Mutating a nanobody against a GIY-YIG domain protein

The target was a GIY-YIG domain-containing protein from the Parcubacteria group: MIARKTKRYWVYILESLKDHRTYVGYTKDLEVRLTKHNSGQVKSTKHRRPLIILYKEMFQTKGEAKEKELWWKSRGGRQELKKLFY

The starting nanobody, numbered sequentially along its chain, was: QVQLQESGGGLVQAGGSLRLSCAASGTIDNVILSGWYRQAPGKQREWVAGIAIDGSIFYADFVKGRFTISRDNAKNTVFLQMNSLKPEDTAVYYCNRYGSGLLPGEIPWGKGTQVTVSS

Here is the predicted structure of the unmutated complex.
């Protein structure tokens, strides 16, 4: 049995050009997910369109990606985001 | 490396019109959003208009129906039709492109095109 099947997990940060605030997310398919954001198919960002990518990072495992997503959503992660982009 | 070139600016009187063009000198894979920005002297660059890959169109509130963004995918060109121009629209206008394969700053801003609206 071959265990290595899943390849890519993305953590991403968007900026709304409308409100200048960020959104942190996680996906297995970044292109599909970004398209959904800007086409109005994501409820939390529908009224904040358009959105641009500020940051992306790819991981080999789901656990690594989820840990990084949670970090970006934390106080420490938000402070680092401010330093890098604002 | 992709380079963006803006053109079509000029000097017009208030109430006048200009059509801006943005050509890309290369291929940008996975473009999700194309847009126009502007920067007046001493001010921060601000977003003006955008058109997403699915054709959705977005405008900053100050546009108030005066500008129209469009694109020609065959020519890899984005346009901004600006009507009813006001002196406060005076700025250098820039375009940019954003996608899943790009980080901020990976496509350099072009030189822009000057729009000057006299009263």

All structures and outcomes here were predicted by computation, not measured.

Round 1. L33R and G101S were made in the starting binder, where Leu33 of CDR1 rested on target Pro50 and Gly101 of CDR3 grazed target Lys56. In silico, the pair lowered affinity, so the start remained the running best. No reliable complex emerged. A charged arginine plausibly suited the nonpolar proline ring poorly, though the serine may have contributed.

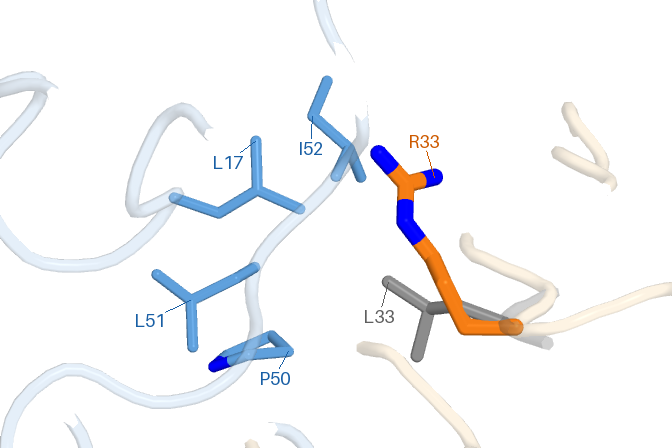
L33R overlaid on the earlier pose near target Pro50 and Ile52, with the old side chain gray, the new one orange and target residues blue. In every panel, a dashed line is a polar contact in that particular model; only those that persist from model to model count as bonds in the text.

Round 2. L33E changed the same Pro50 contact, and F58Y altered a CDR2 ring that lay against target Arg49 and Pro50. With both installed, the binder was predicted to be far inferior, and could not be placed with confidence. Each mutation brought polar atoms to the patch around Pro50, where shedding their water may have gone unrepaid.

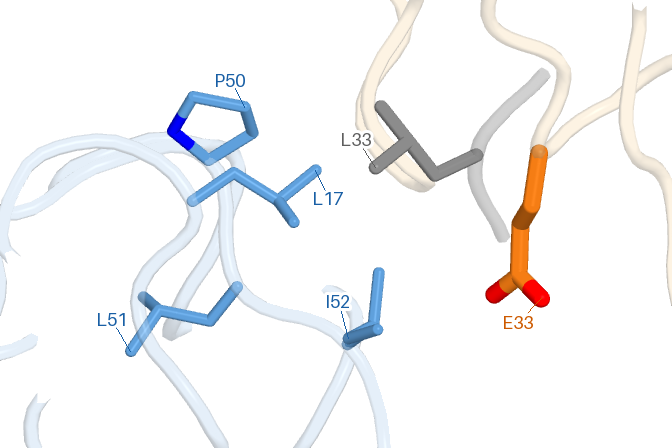
L33E overlaid on the earlier pose beside target Leu17, Pro50 and Ile52.

Round 3. S56E replaced a CDR2 serine that brushed target Asn38 and Ser39. S100T changed a CDR3 serine that sat against target Leu30 and Glu31 and hydrogen-bonded through its backbone to target Lys56. The target was predicted to be bound worse than by the running best. The pose was uncertain, leaving no way to apportion the loss between the new charge and the added methyl.

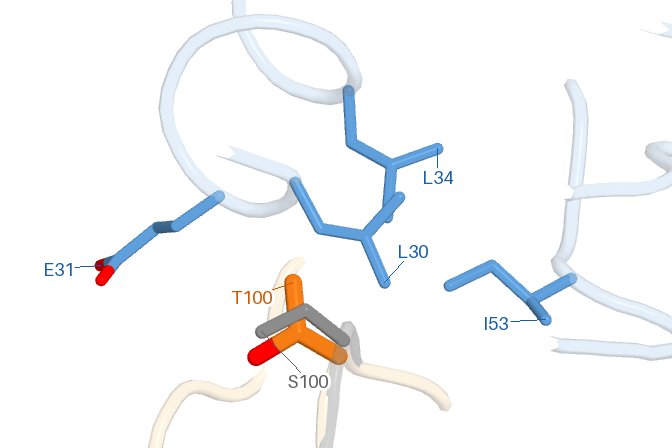
S100T beside target Leu30, Glu31, Leu34 and Ile53.

Round 4. S56T and G101Y enlarged two peripheral binder residues, the serine near target Asn38 and Ser39 and the glycine near target Lys56. They yielded a binder expected to grip about as firmly as the running best, and were not kept. Tyr101 lay against Lys56 and made a backbone hydrogen bond to it, Thr56 only skimmed target Asn38 and Arg49, and binder Asp54 left target Ser39. Gains and losses may have cancelled, but position 101 evidently had room for a large side chain.

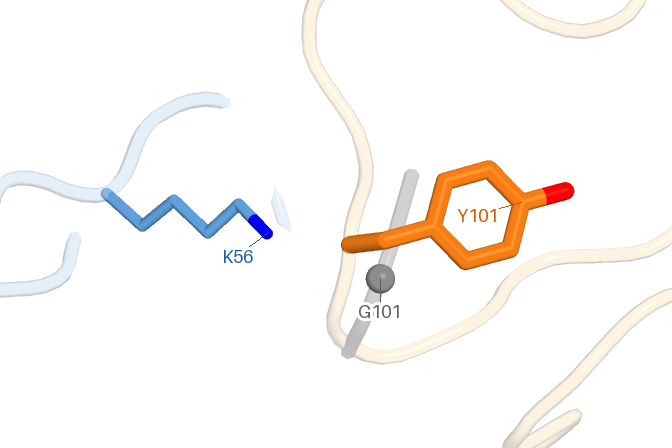
G101Y next to target Lys56.

Round 5. N30R, L33Y, F58Y and L103F came together. Binder Asn30 had touched target Glu31, Leu33 and Phe58 had shared target Pro50, and Leu103 had lain on target Tyr55 and Lys56. For predicted binding, the set was detrimental. No dependable pose showed whether the arginine reached Glu31. Three larger aromatics may have crowded the interface.

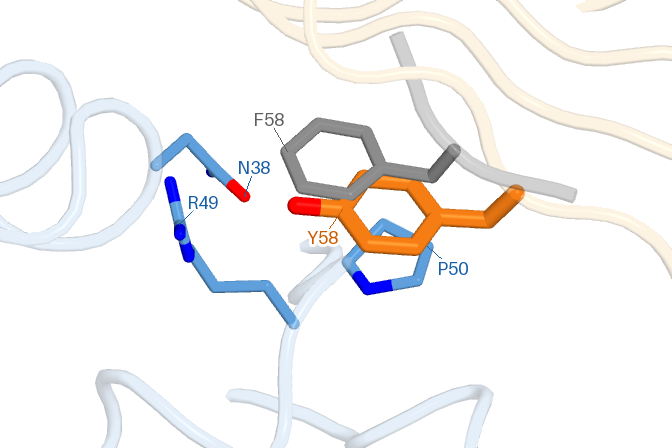
F58Y among target Asn38, Arg49 and Pro50.

Round 6. F58Y was paired with L103K, changing the binder's ring on target Arg49 and Pro50 and its leucine on target Tyr55 and Lys56. In silico, affinity fell sharply, and the docking was unresolved. A lysine beside the target's own lysine could have been repelled, while the tyrosine hydroxyl may have lacked a partner.

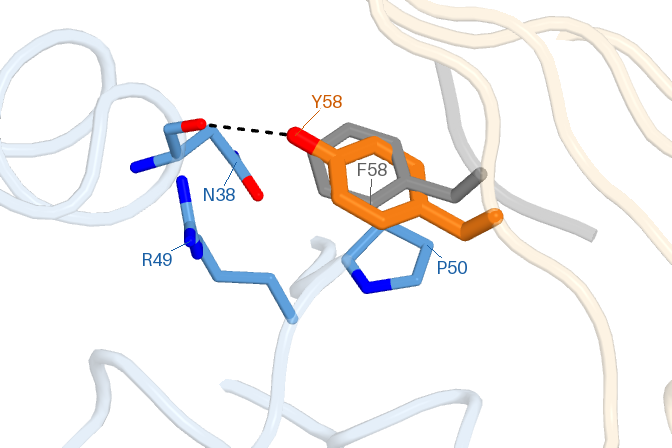
F58Y with target Asn38, Arg49 and Pro50.

Round 7. L33P replaced the leucine on target Pro50, and D54T a CDR2 aspartate that touched target Ser39. With these installed, the model predicted a much inferior binder, with no trustworthy pose. Proline has less reach than leucine, constrains the backbone and lacks an amide hydrogen, so it may have distorted CDR1. The threonine's part was unclear.

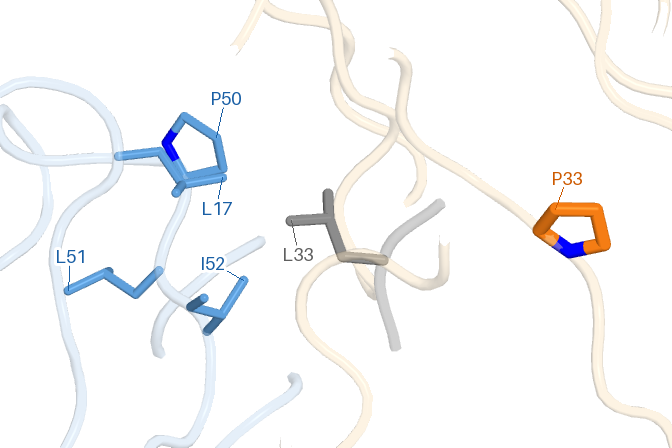
L33P overlaid on the earlier pose near target Leu17, Pro50 and Ile52.

Round 8. I53L changed a CDR2 isoleucine that just reached target Thr35, and F58H the phenylalanine on target Arg49 and Pro50. The target was predicted to be bound far worse than by the running best, and the binder's position was left in doubt. Histidine seemed the likelier cause, since its smaller, more polar ring would cover the proline and the arginine's aliphatic stem less well.

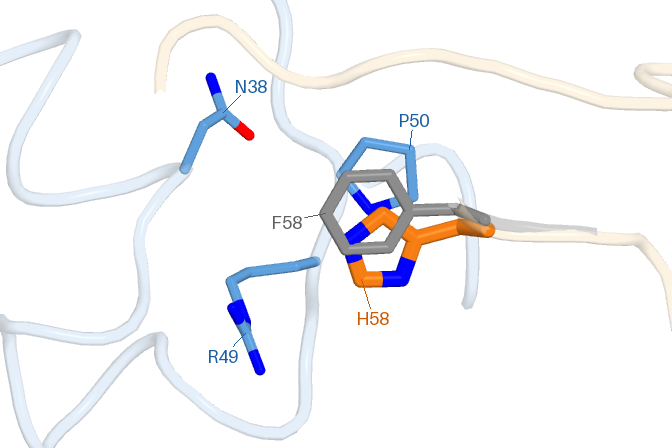
F58H overlaid on the earlier pose by target Arg49 and Pro50.

Round 9. N30H, F58Y, G99W and L103W were combined. The old binder residues had met target Glu31, Arg49 and Pro50, Ile53 (only faintly), and Tyr55 and Lys56, respectively. The result was expected to grip much less firmly than the running best, and gave no credible complex. Two tryptophans, one replacing a flexible glycine, may have overfilled CDR3. F58Y had by now appeared in four losing variants, though never alone.

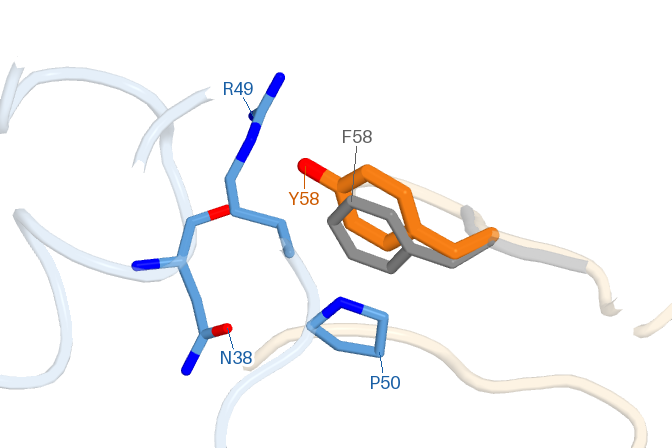
F58Y overlaid on the earlier pose near target Asn38, Arg49 and Pro50.

Round 10. S100T and G101D changed neighbours in CDR3, the serine on target Leu30 and Glu31 and the glycine at the edge of target Lys56. For predicted binding, the pair was strongly beneficial, and it became the running best. Asp101 formed a salt bridge with Lys56. Thr100 kept the serine's contacts, including the backbone hydrogen bond, and added target Ile53. Binder Ile32 gained target Glu31, while binder Asn30, Asp54 and Leu103 lost target Glu31, Ser39 and Tyr55, respectively. Charge pairing and a methyl against a nonpolar surface probably outweighed those losses, though neither mutation was tested alone. In hindsight, S56E looked the more suspect change in round 3.

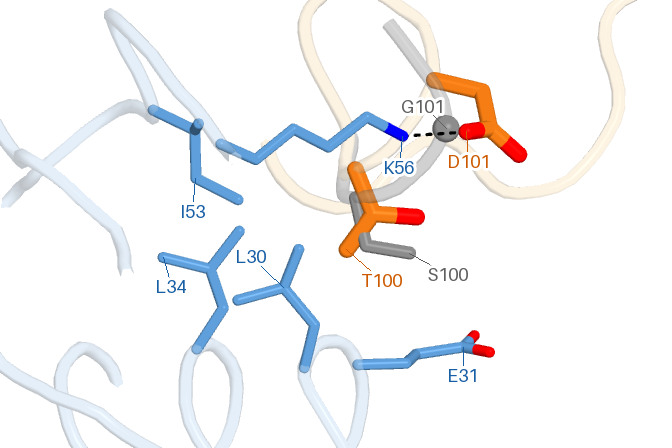
S100T and G101D with target Leu30, Glu31, Ile53 and Lys56.

Round 11. D54N neutralised the binder aspartate, now barely in reach of target Ser39, and G105D changed a CDR3 glycine with no persistent target contact. In silico, they lowered affinity and were dropped. Asn54 met Ser39 and hydrogen-bonded to it, while Asp105 found no partner. However, binder Ile32, Thr100 and Pro104 lost target Glu31, Ile53 and Leu54, respectively. Replacing the glycine may have shifted CDR3, costing more packing than a peripheral hydrogen bond repaid.

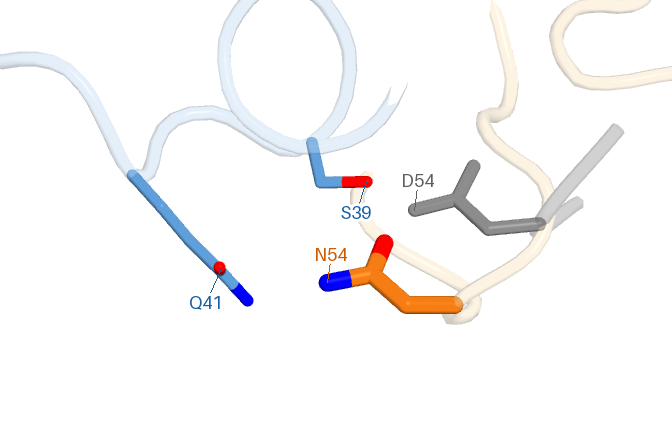
D54N near target Ser39 and Gln41.

Round 12. I32V, L33D, S56L and D101S were made together. Binder Ile32 had lain on target Glu31 and Leu34, Leu33 on target Pro50 and Ser56 loosely by target Asn38 and Ser39, while Asp101 had paired with target Lys56. With all four installed, the binder was predicted to be far inferior, and no convincing pose was found. Serine could not keep the salt bridge, and a carboxylate at 33 probably suited the proline poorly.

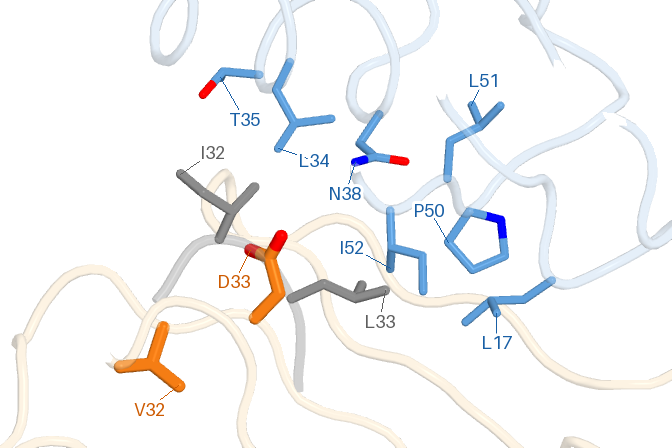
L33D and I32V overlaid on the earlier pose near target Leu34 and Pro50.

Round 13. A52L and S56I both fell in CDR2, where the alanine had made no lasting contact and the serine had brushed target Asn38 and Ser39. The target was predicted to be bound better than by the running best, and both mutations were carried forward. Binder Leu52 reached Asn38, Ile56 settled on Ser39, and Leu103 picked up target Lys56. The larger aliphatic side chains probably closed a gap at this helix end, where even polar residues offered surface to pack against.

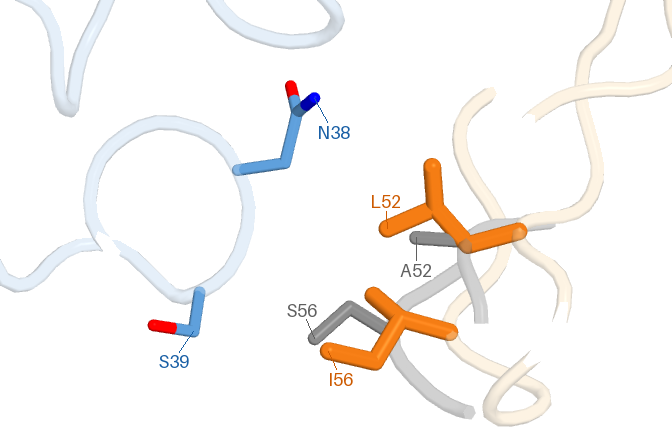
S56I and A52L beside target Asn38 and Ser39.

Round 14. L33V shortened the binder residue on target Pro50, and Y98G removed a CDR3 ring that lay on target Ile52. They yielded a binder expected to grip far less firmly than the running best, with no assured pose. Both took nonpolar bulk from adjoining sites, probably leaving a cavity, and the glycine may also have loosened the loop.

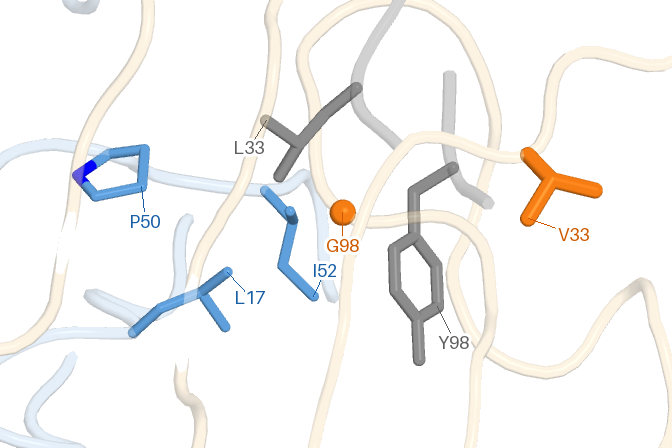
L33V and Y98G overlaid on the earlier pose by target Pro50 and Ile52.

Round 15. L33R again changed the contact with target Pro50, this time with I56L at the binder isoleucine on target Ser39. For predicted binding, the pair was severely detrimental, and the complex was poorly defined. Arginine at 33 had now lost with two different companions, making it a likelier cause than the exchange of isomers at 56.

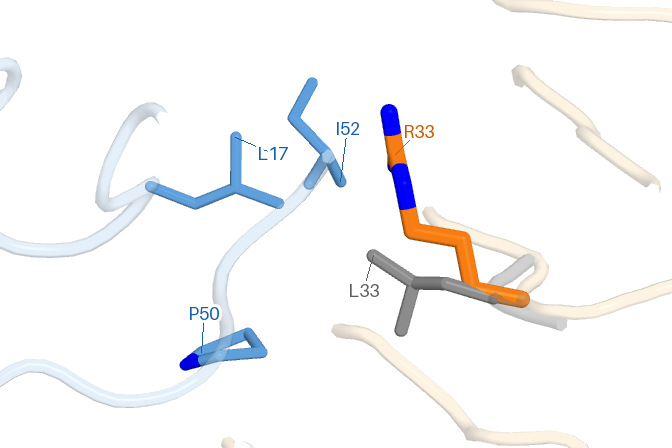
L33R overlaid on the earlier pose near target Leu17, Pro50 and Ile52.

Round 16. I28L, I32Y and L33I in CDR1 were joined by D54N. Binder Ile32 had rested on target Leu34 and Leu33 on target Pro50, while Ile28 and Asp54 had no stable contact. In silico, the set raised affinity, and it became the running best. Tyr32 and Ile33 kept the same partners, Leu28 stayed out of contact, and Asn54 grazed target Thr35. Binder Ile56 and Leu103 lost their packing on target Ser39 and Lys56. These contacts did not explain the gain, but isoleucine, which preserves leucine's size and nonpolar character, was clearly tolerated at 33.

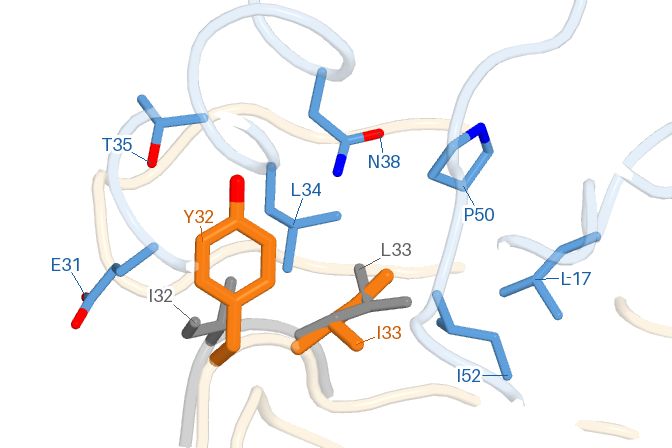
I32Y and L33I among target Leu34, Thr35 and Pro50.

Round 17. I56L changed a binder residue now only skimming target Asn38 and Ser39. T100I changed the threonine on target Leu30, Glu31 and Ile53, whose backbone bonded to target Lys56. With both installed, the binder was predicted to be roughly equivalent, so the running best stood. Leu56 remained marginal, Ile100 kept the threonine's contacts and added target Leu34, and binder Tyr32 hydrogen-bonded to target Thr35, including its backbone. The extra contacts brought no evident gain, but suggested that position 100 did not need a hydroxyl.

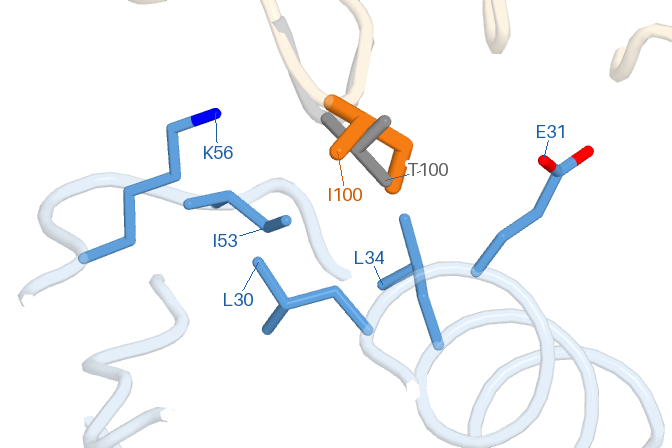
T100I with target Leu30, Glu31, Leu34, Ile53 and Lys56.

The best design overall came from round 16 and carried I28L, I32Y, L33I, A52L, D54N, S56I, S100T and G101D. It had a confidently modelled interface and was predicted to bind far better than the start.

Its sequence was: QVQLQESGGGLVQAGGSLRLSCAASGTLDNVYISGWYRQAPGKQREWVAGILINGIIFYADFVKGRFTISRDNAKNTVFLQMNSLKPEDTAVYYCNRYGTDLLPGEIPWGKGTQVTVSS

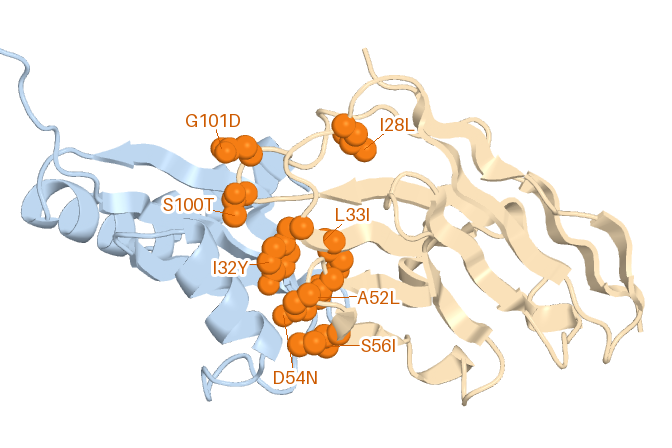
The final complex, with the target pale blue, the binder pale orange and side chains that differ from the start as orange spheres.

The predictions favored a largely nonpolar binding face with one well-placed charge. Around target Leu17, Arg49 and Pro50, they favored leucine or isoleucine at binder position 33, with Phe58 and the unmutated framework Trp47. Along the target strand, binder Tyr98 covered Ile52, Leu103 covered Ile53 and Pro104 covered Leu54. The largest predicted gain came with an aspartate at 101, paired with target Lys56, and a β-branched residue at 100, which packed by target Leu30 and Ile53 while its backbone bonded to Lys56. Target Leu34 accepted isoleucine or tyrosine at binder position 32, and larger aliphatics at binder 52 and 56 were favored near target Asn38 and Ser39.

The predictions argued against a charge, proline, tyrosine or valine at binder 33, a more polar ring at 58, stripping Tyr98, lysine or aromatics at 103, and giving up the salt bridge. Because mutations always came in groups, those warnings were firmest where the pattern recurred, at positions 33 and 58.